Student: The target is a DUF2283 domain-containing protein from Chloroflexota: MQIDYDPQADAIYIRLRGGNVDDTREISKYIYVDVDKTGVPLGLEILFASHVLADKDMTSVTLNIGHSLQVTS

The starting nanobody is: QVQLQESGGGSVQPGGSLTLSCAASGYTSSIDIMGWFRQAPGKENEGVAAIHIKSGITTYADSVKGRFTISRDNAKDTVYLRMNSLKPEDTAIYYCASRVKTDNPSANFDYWGQGTQVTVSS

Structure prediction before any mutation:
């Protein structure tokens, strides 16, 4: 998974997988999903991202990976 | 490659209207989004409005919603920004920009016009 930010355009793209974009569908204001011909999601697009995110600091992203599994067996 | 040229900027009084045009040329069939951005002196670029070419879905910044309208010509090579109820805060250089289709989509708006000045003052 790759996350891009264009500071001139204030746009975020979250690439889920490669492929040819056939259609773009609106999820909500500023947030769209690109799909291929079969409807498989390729990426998420956030336009005007500084209006979507609470922080305007676009220089960092935190990925929290959930708890390690506790195996009781 | 794509070339973008803006026109329609100028000076108006508060409450006035202007319509900006962005003419695209070159490999225009590759464009999947066209948008308008603005930069006031000493400030960062701000997204104003965008249109997804295939779907026709439009996006507006909250600061301009209800006042500005993005649209495109049926020929699909020109987009417009109709700006109504202009305020001094709208004073900026307005840029047209485009994102093109790729098999590896990204955030990048790779093609930008040179800008057109909009001035709102009494």
């Amino acid at each position: 998974m790759q996350i891009d930010y264009d500071p001139q355009a204030d746009a975020i793209y979250i690439r889920l997988r490669g492929g040819n974009v056939d259609d773009t569908r609106e999820i909500s204001k500023y947030i769209y999903v690109d799909v291929d011909k079969t409807g498989v999601p390729l990426g998420l697009e956030i336009l005007f991202a500084s209006h979507v995110l609470a922080d305007k600091d676009m220089t960092s992203v935190t990925l929290n990976i959930g708890h390690s599994l506790q195996v009781t067996s | 490659q794509v070339q973008l040229q803006e026109s329609g900027g100028g000076s108006v009084q508060p409450g006035g209207s202007l319509t900006l045009s962005c003419a695209a040329s070159g490999y225009t069939s590759s464009i999947d989004i066209m948008g308008w951005f603005r930069q006031a002196p000493g400030k960062e670029n701000e997204g104003v409005a965008a249109i997804h070419i295939k779907s026709g879905i439009t996006t507006y910044a909250d600061s301009v919603k209800g006042r500005f309208t993005i649209s495109r010509d049926n020929a699909k090579d020109t987009v417009y920004l109709r700006m109504n109820s202009l305020k001094p805060e709208d004073t900026a250089i307005y840029y047209c920009a485009s994102r093109v289709k790729t098999d590896n989509p990204s955030a990048n708006f790779d093609y930008w016009g040179q800008g057109t000045q909009v001035t709102v003052s009494s």

All structures and binding effects here are computed, not measured.

What would you expect T59F to do to binding?

Tutor: Probably weaken it. Binder Thr59 (numbering sequentially along the chain) sits in CDR2, against target Tyr30 and Phe48, and hydrogen-bonds to target Tyr32. Phenylalanine lacks the hydroxyl and may be too bulky, though the variant has no reliable pose to confirm this.

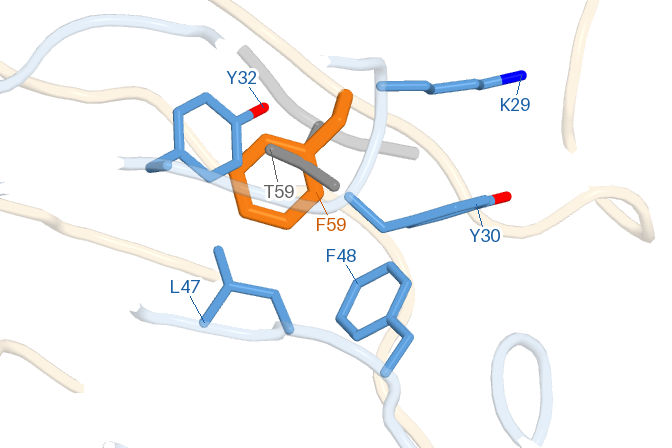
T59F near target Tyr30, Tyr32 and Phe48, with the old side chain gray, the new one orange and target residues blue. In every panel, a dashed line is a polar contact in that particular model; the text goes by what most predictions agree on, which may be fewer bonds.

Student: Is A50D+P105V+A107L a downgrade from the incumbent, our best design so far?

Tutor: Yes, a large predicted downgrade, with no dependable pose. In CDR3, Pro105 rests on target Tyr13 and Val21, while Ala107 nestles against target Asp4, Tyr5 and residues 11 to 13. Leucine may crowd that spot, and Asp50 in CDR2 would put a charge near the target's nonpolar Leu47 and Phe48.

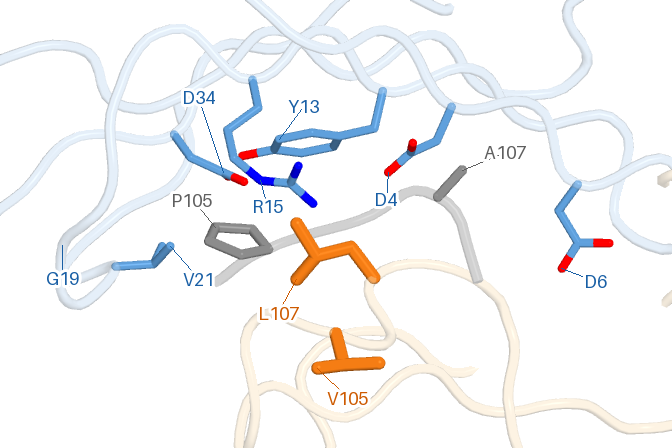
A107L and P105V laid onto the earlier pose, near target Asp4, Tyr13 and Val21.

Student: How does A107V alone change binding?

Tutor: It leaves predicted binding about as is. Valine keeps alanine's neighbors and adds target Asp6, but binder Arg99 loses its salt bridge to target Asp34, and binder Phe109 leaves target Leu47. These effects may cancel, and the starting design stays.

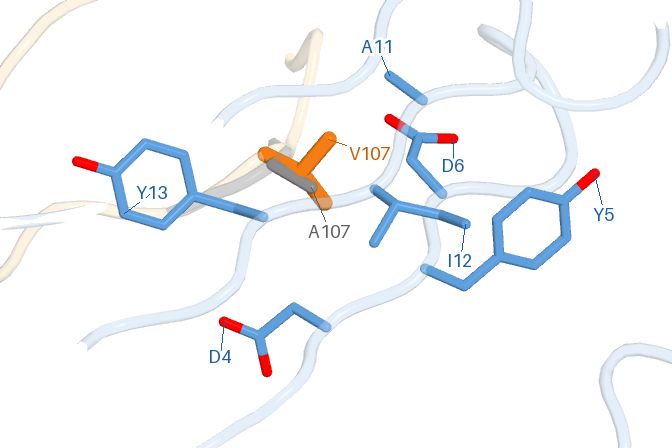
A107V among target Asp4, Asp6, Ala11 and Tyr13.

Student: Does H52N+I57K+R99G retain, exceed or fall short of the incumbent's binding?

Tutor: It is predicted to fall far short. In CDR2, His52 hydrogen-bonds to target Glu45 and Ile57 lies against target Glu26 and Tyr32. Arg99 in CDR3 pairs with target Asp34 and Glu45. The variant cannot be placed reliably, but replacing both partners of that Glu45 is plausibly costly.

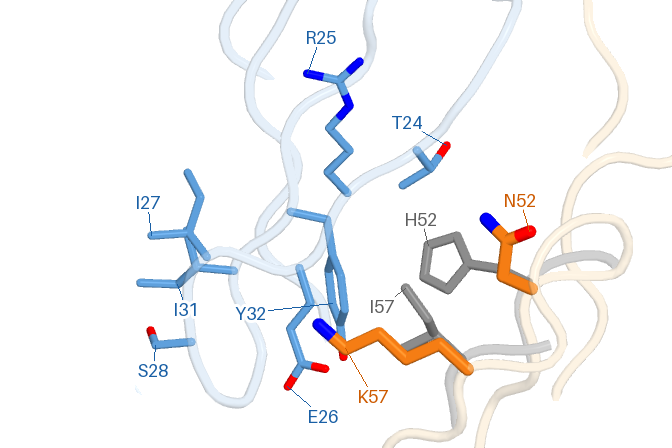
H52N and I57K laid onto the earlier pose, near target Thr24, Glu26 and Tyr32.

Student: What should T59D+N104G+F109V do to binding, if anything?

Tutor: Probably weaken it greatly. No clear pose emerges, but aspartate would bring charge beside the target's aromatic rings. In CDR3, glycine removes the side chain that hydrogen-bonds to target Arg15, and valine replaces the ring covering target Ala9 and Leu47. Any of these could hurt.

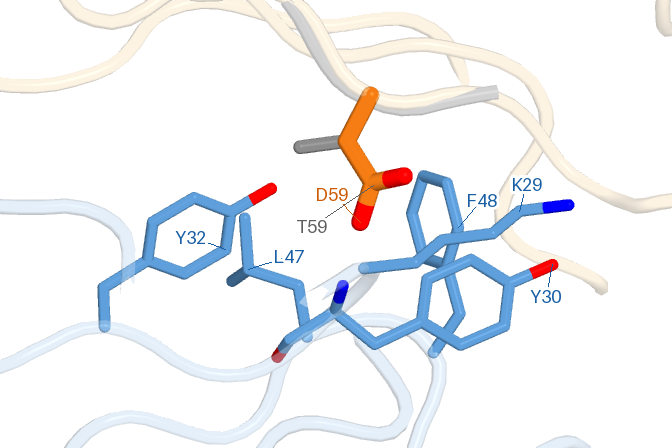
T59D laid onto the earlier pose, near target Tyr30, Tyr32 and Phe48.

Student: Should I57L be considered a downgrade?

Tutor: No, a predicted upgrade, and it becomes the incumbent. Leucine keeps contact with target Glu26 and Tyr32 and also reaches Arg25. Nearby, binder Thr58 gains a backbone hydrogen bond to target Tyr32, and binder His52 settles against target Glu45. Moving the side chain's branch away from the backbone may let CDR2 fit more closely.

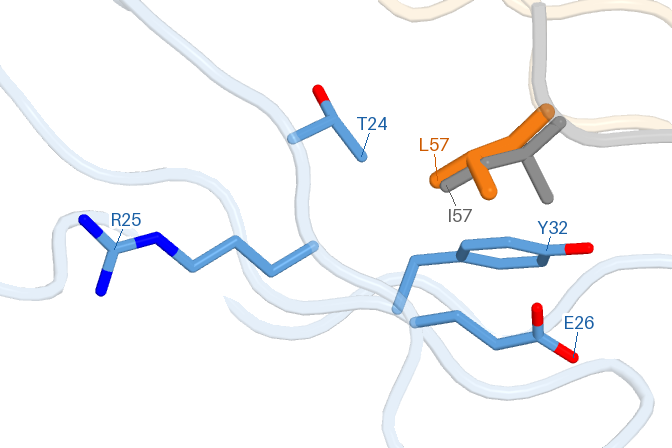
I57L beside target Arg25, Glu26 and Tyr32.

Student: How does L57S+P105F+F109N change binding?

Tutor: It sharply erodes predicted binding, leaving the pose uncertain. Serine and asparagine put small polar groups where binder Leu57 and Phe109 supply hydrophobic contact, and phenylalanine may fit poorly beside target Tyr13.

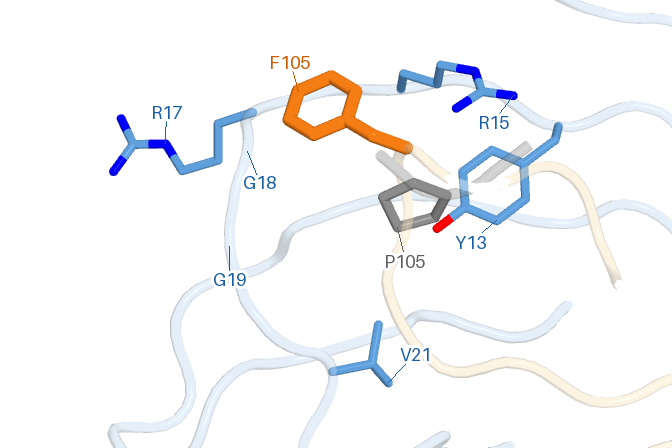
P105F near target Tyr13, Arg15 and Val21.

Student: Does S106T match, exceed or fall short of the incumbent?

Tutor: It roughly matches it in the predictions and is not kept. Either side chain at this CDR3 position only grazes target Asp4 and Tyr13. Binder Pro105 loses its backbone hydrogen bond to target Arg15, apparently at little cost.

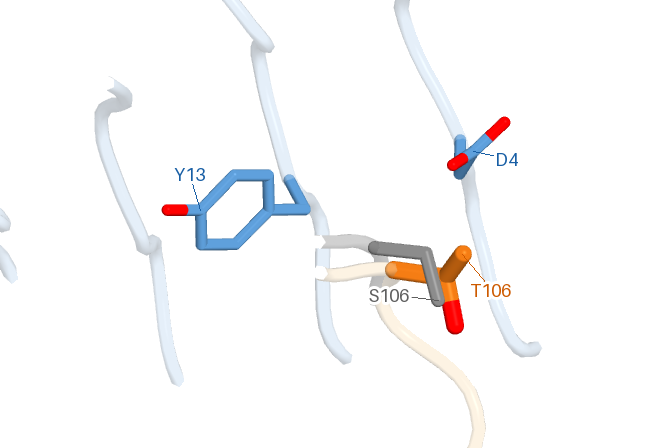
S106T beside target Asp4 and Tyr13.

Student: What would you expect from I33M+T59L+P105V?

Tutor: Probably much weaker binding. Ile33 in CDR1 has little target contact to lose, but leucine removes the binder hydroxyl that bonds to target Tyr32, and valine removes proline's constraint on CDR3. The pose is unresolved, and the blame cannot be divided.

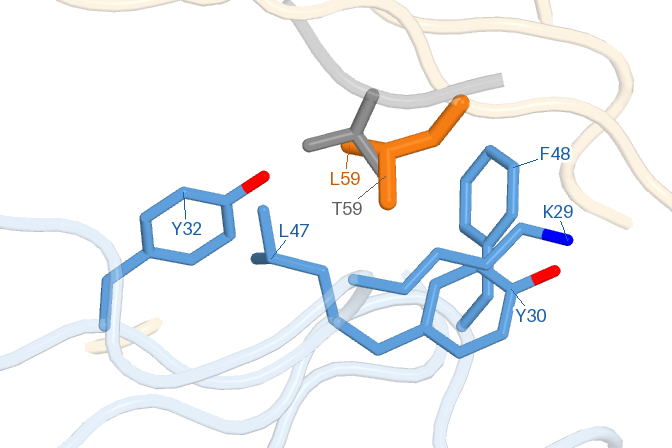
T59L near target Tyr30, Tyr32 and Phe48.

Student: Is D103E a step down?

Tutor: No, essentially a lateral move in the predictions, so it is dropped. Asp103 in CDR3 skims the target loop around Gly19. Glutamate gains a backbone-to-backbone hydrogen bond with that glycine, but contacts lapse elsewhere, including binder Phe37 with target Phe48.

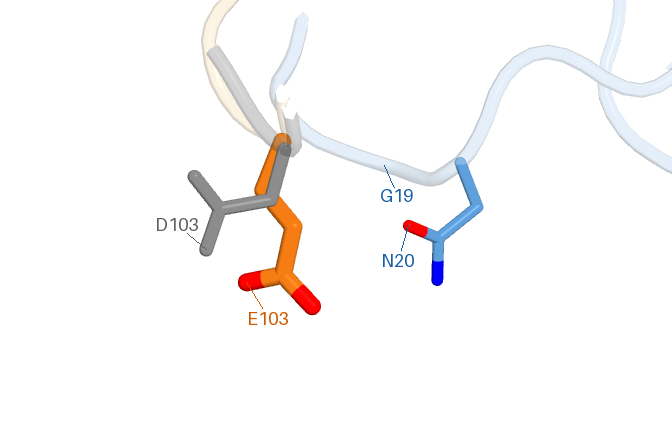
D103E beside target Gly19 and Asn20.

Student: How does N104D affect binding?

Tutor: It leaves computed binding much as it is. A hydrogen bond to target Arg15 becomes a salt bridge, while binder Pro105 loses its backbone bond to the same arginine. That looks like an even trade, and the incumbent stays.

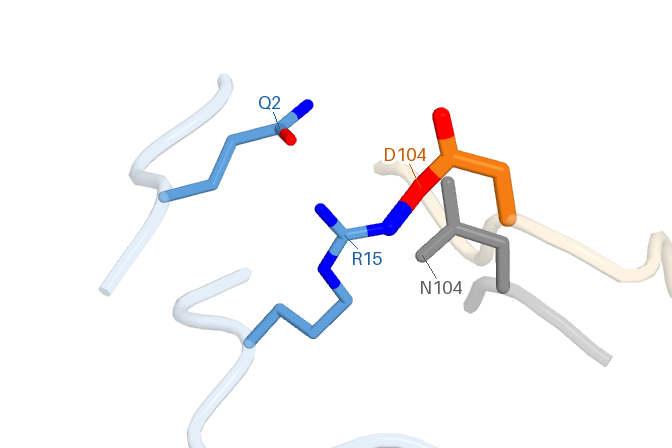
N104D beside target Gln2 and Arg15.

Student: Does I33L retain, exceed or fall short of the incumbent's binding?

Tutor: It is predicted to exceed it and is carried forward. Isoleucine only brushes target Glu45 and Leu47, whereas leucine sits against that Leu47. This hydrophobic contact seems to outweigh lost packing elsewhere, such as binder His52 against target Thr24.

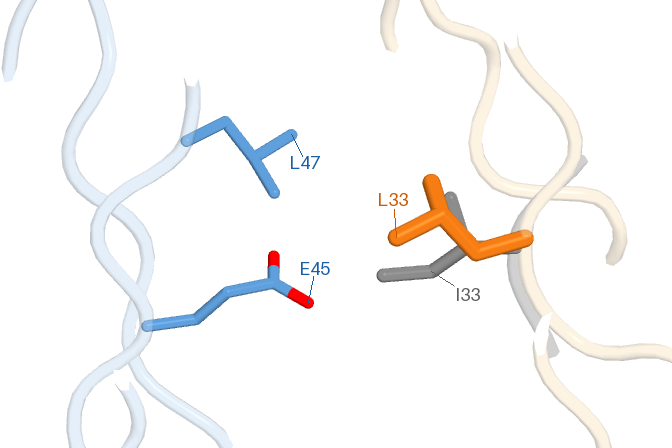
I33L beside target Glu45 and Leu47.

Student: What is H52N+L57I+F109L likely to do?

Tutor: Probably weaken binding greatly, with no trustworthy pose. It reverses the favorable substitution at binder position 57 and removes two rings: histidine's against target Tyr32 and Glu45, and phenylalanine's against target Ala9. Similar chemistry may not make up for a different shape.

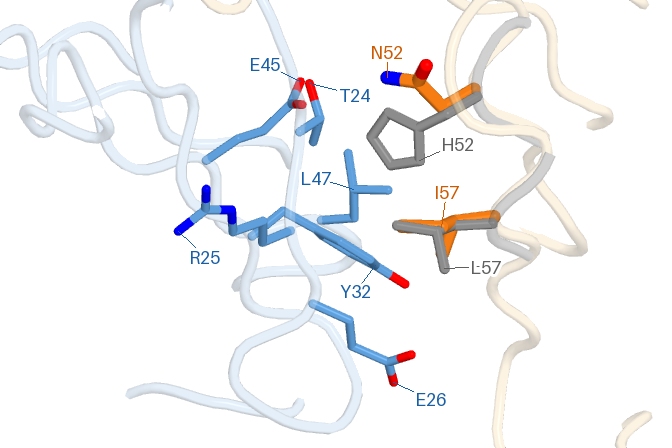
L57I and H52N near target Glu26, Tyr32 and Glu45.

Student: Does P105A count as a downgrade?

Tutor: No, it is modelled as a lateral move and is not adopted. Alanine still leans on target Tyr13, although the backbone bond to target Arg15 goes. Proline itself therefore seems dispensable.

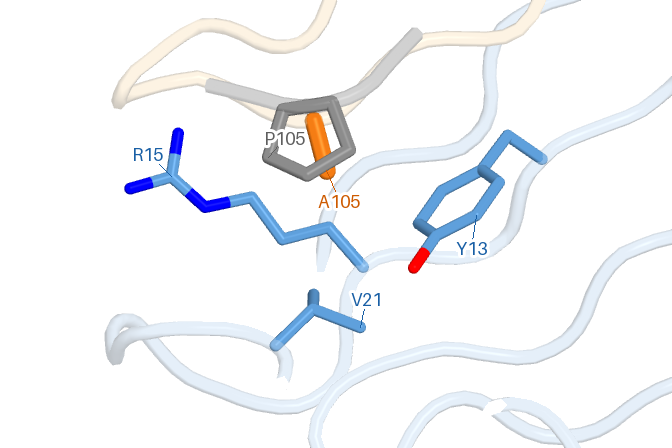
P105A near target Tyr13, Arg15 and Val21.

Student: How does P105R+S106P+F109L change binding?

Tutor: It erodes predicted binding. Binder Arg105 hardly reaches target Arg15 and lacks proline's contact with target Tyr13, while binder Pro106 makes no lasting contact. Leucine keeps target Ala9 but loses the backbone bond to target Asp6. Together they may reshape CDR3 unfavorably.

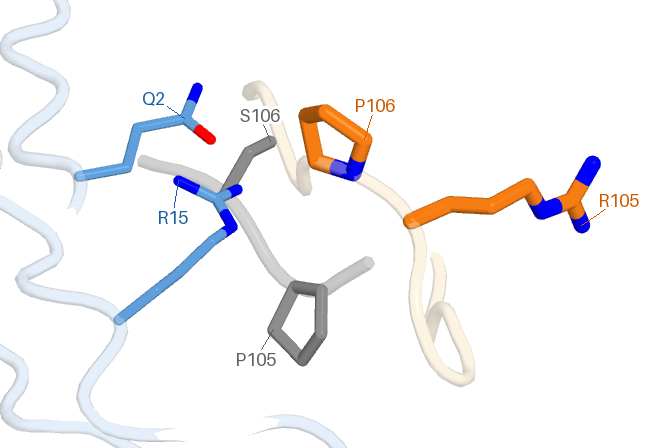
P105R and S106P near target Gln2 and Arg15, with the old binder laid onto the new pose.

Student: Does P105R+S106T+N108R match, beat or trail the incumbent?

Tutor: It is predicted to beat it, and all three substitutions are kept. Here binder Arg105 lies on target Tyr13 and forms a salt bridge with target Asp34, and binder Thr106 meets target Asp4. Binder Arg108, like the asparagine before it, only grazes target Asp6. Added positive charge may suit this acidic surface, but no substitution earns the credit alone.

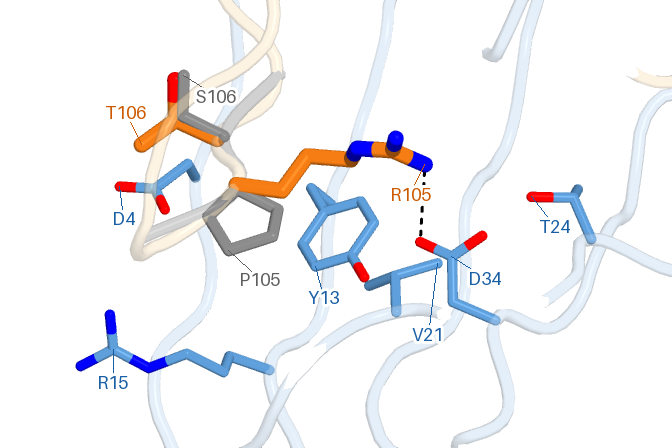
P105R and S106T near target Asp4, Tyr13 and Asp34.

Student: What would N104D do in this new setting?

Tutor: Probably nothing to binding, so it is left out. Packing against target Arg15 gives way to a backbone hydrogen bond. Binder Arg105 swaps its salt bridge for hydrogen bonds to target Tyr13 and the backbones of target Arg17 and Leu42, seemingly for no net gain.

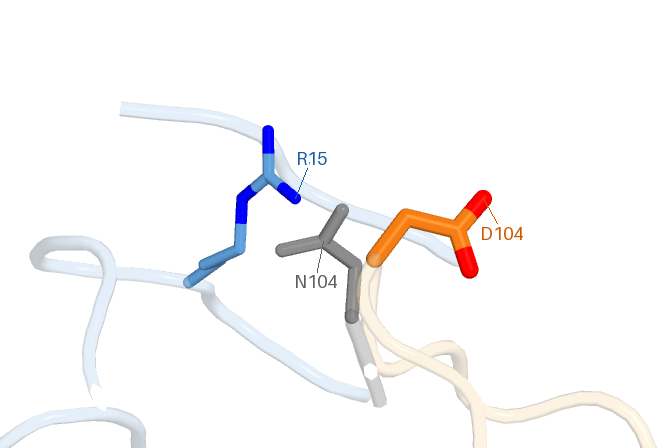
N104D beside target Arg15.

Student: Should T58L+D103W+A107G be considered a downgrade?

Tutor: No, a predicted upgrade, and the new incumbent. Binder Leu58 keeps the backbone bond to target Tyr32, tryptophan just brushes target Arg15, and glycine gives up most of alanine's packing. Elsewhere, binder Leu57 gains target Thr24, and binder Arg105 trades target Asp34 for a hydrogen bond to target Tyr13, nearing the target's like-charged Arg15. These contacts do not clearly explain the gain.

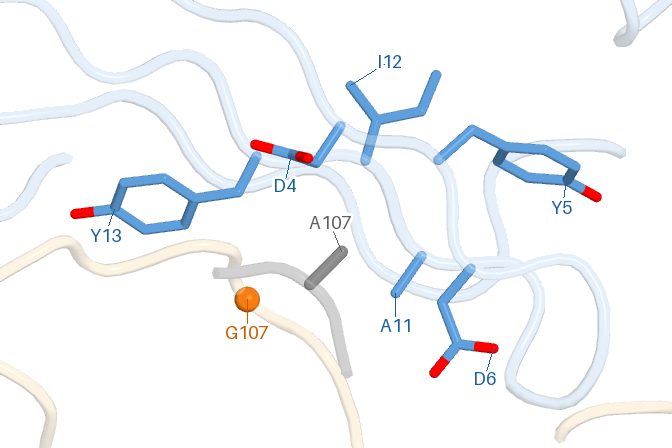
A107G among target Asp4, Ala11 and Tyr13.

Student: How does L57D+L58I+W103Q change binding?

Tutor: It erodes predicted binding severely. Binder Asp57 still touches target Tyr32 but loses leucine's other packing and sits near target Glu26, where repulsion is likely. Binder Ile58 loses the backbone bond to that tyrosine, and glutamine scarcely meets target Gly19. The charge clash is a plausible cause, though it is not isolated.

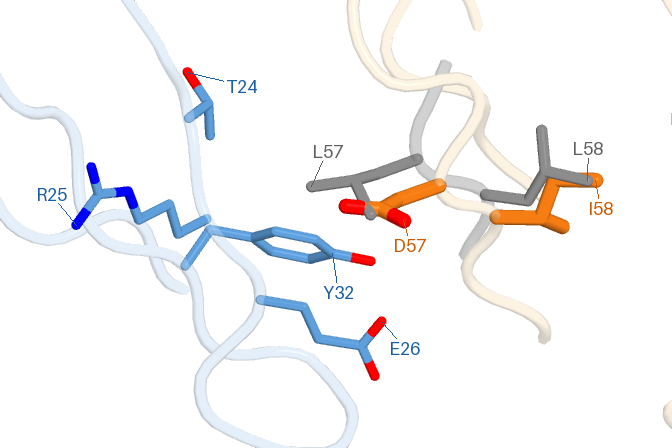
L57D and L58I near target Thr24, Glu26 and Tyr32.

Student: Which design is best overall?

Tutor: The one carrying I33L+I57L+T58L+D103W+P105R+S106T+A107G+N108R, which has a confidently modelled interface and is predicted to bind far better than the start: QVQLQESGGGSVQPGGSLTLSCAASGYTSSIDLMGWFRQAPGKENEGVAAIHIKSGLLTYADSVKGRFTISRDNAKDTVYLRMNSLKPEDTAIYYCASRVKTWNRTGRFDYWGQGTQVTVSS

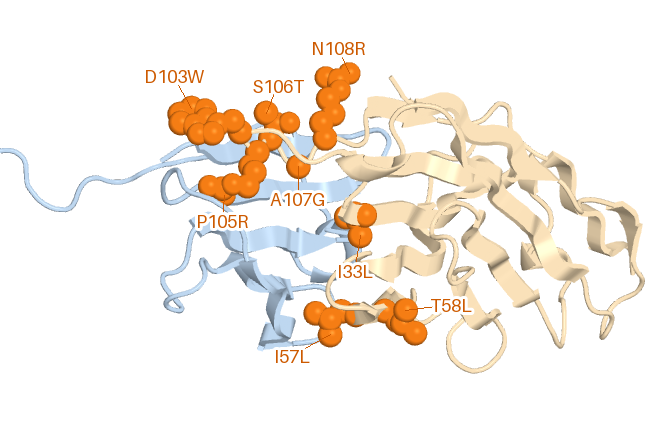
The final complex, with the target pale blue, the binder pale orange and side chains that differ from the start as orange spheres.

Student: What does this target want from a binder?

Tutor: The predictions favor leucine at binder position 33, against target Leu47, and at 57, across target residues 24 to 26 and Tyr32. Each helps as a single substitution. At binder position 59, they prefer small, hydrogen-bonding threonine to phenylalanine among the target's aromatic rings.

With less direct support, they favor keeping binder His52 and Arg99 as partners for target Glu45, and binder Phe109 over target Ala9, which framework Phe37 and Trp112 also cover. CDR3 is otherwise fairly adaptable: binder position 105 can be proline, alanine or, in suitable company, arginine, each lying on target Tyr13, while 107 accepts small side chains.

The predictions disfavor designs that put aspartate at binder positions 50, 57 or 59, put proline at 106, or shrink the side chains at 52 and 109, although all those warnings come from combined substitutions.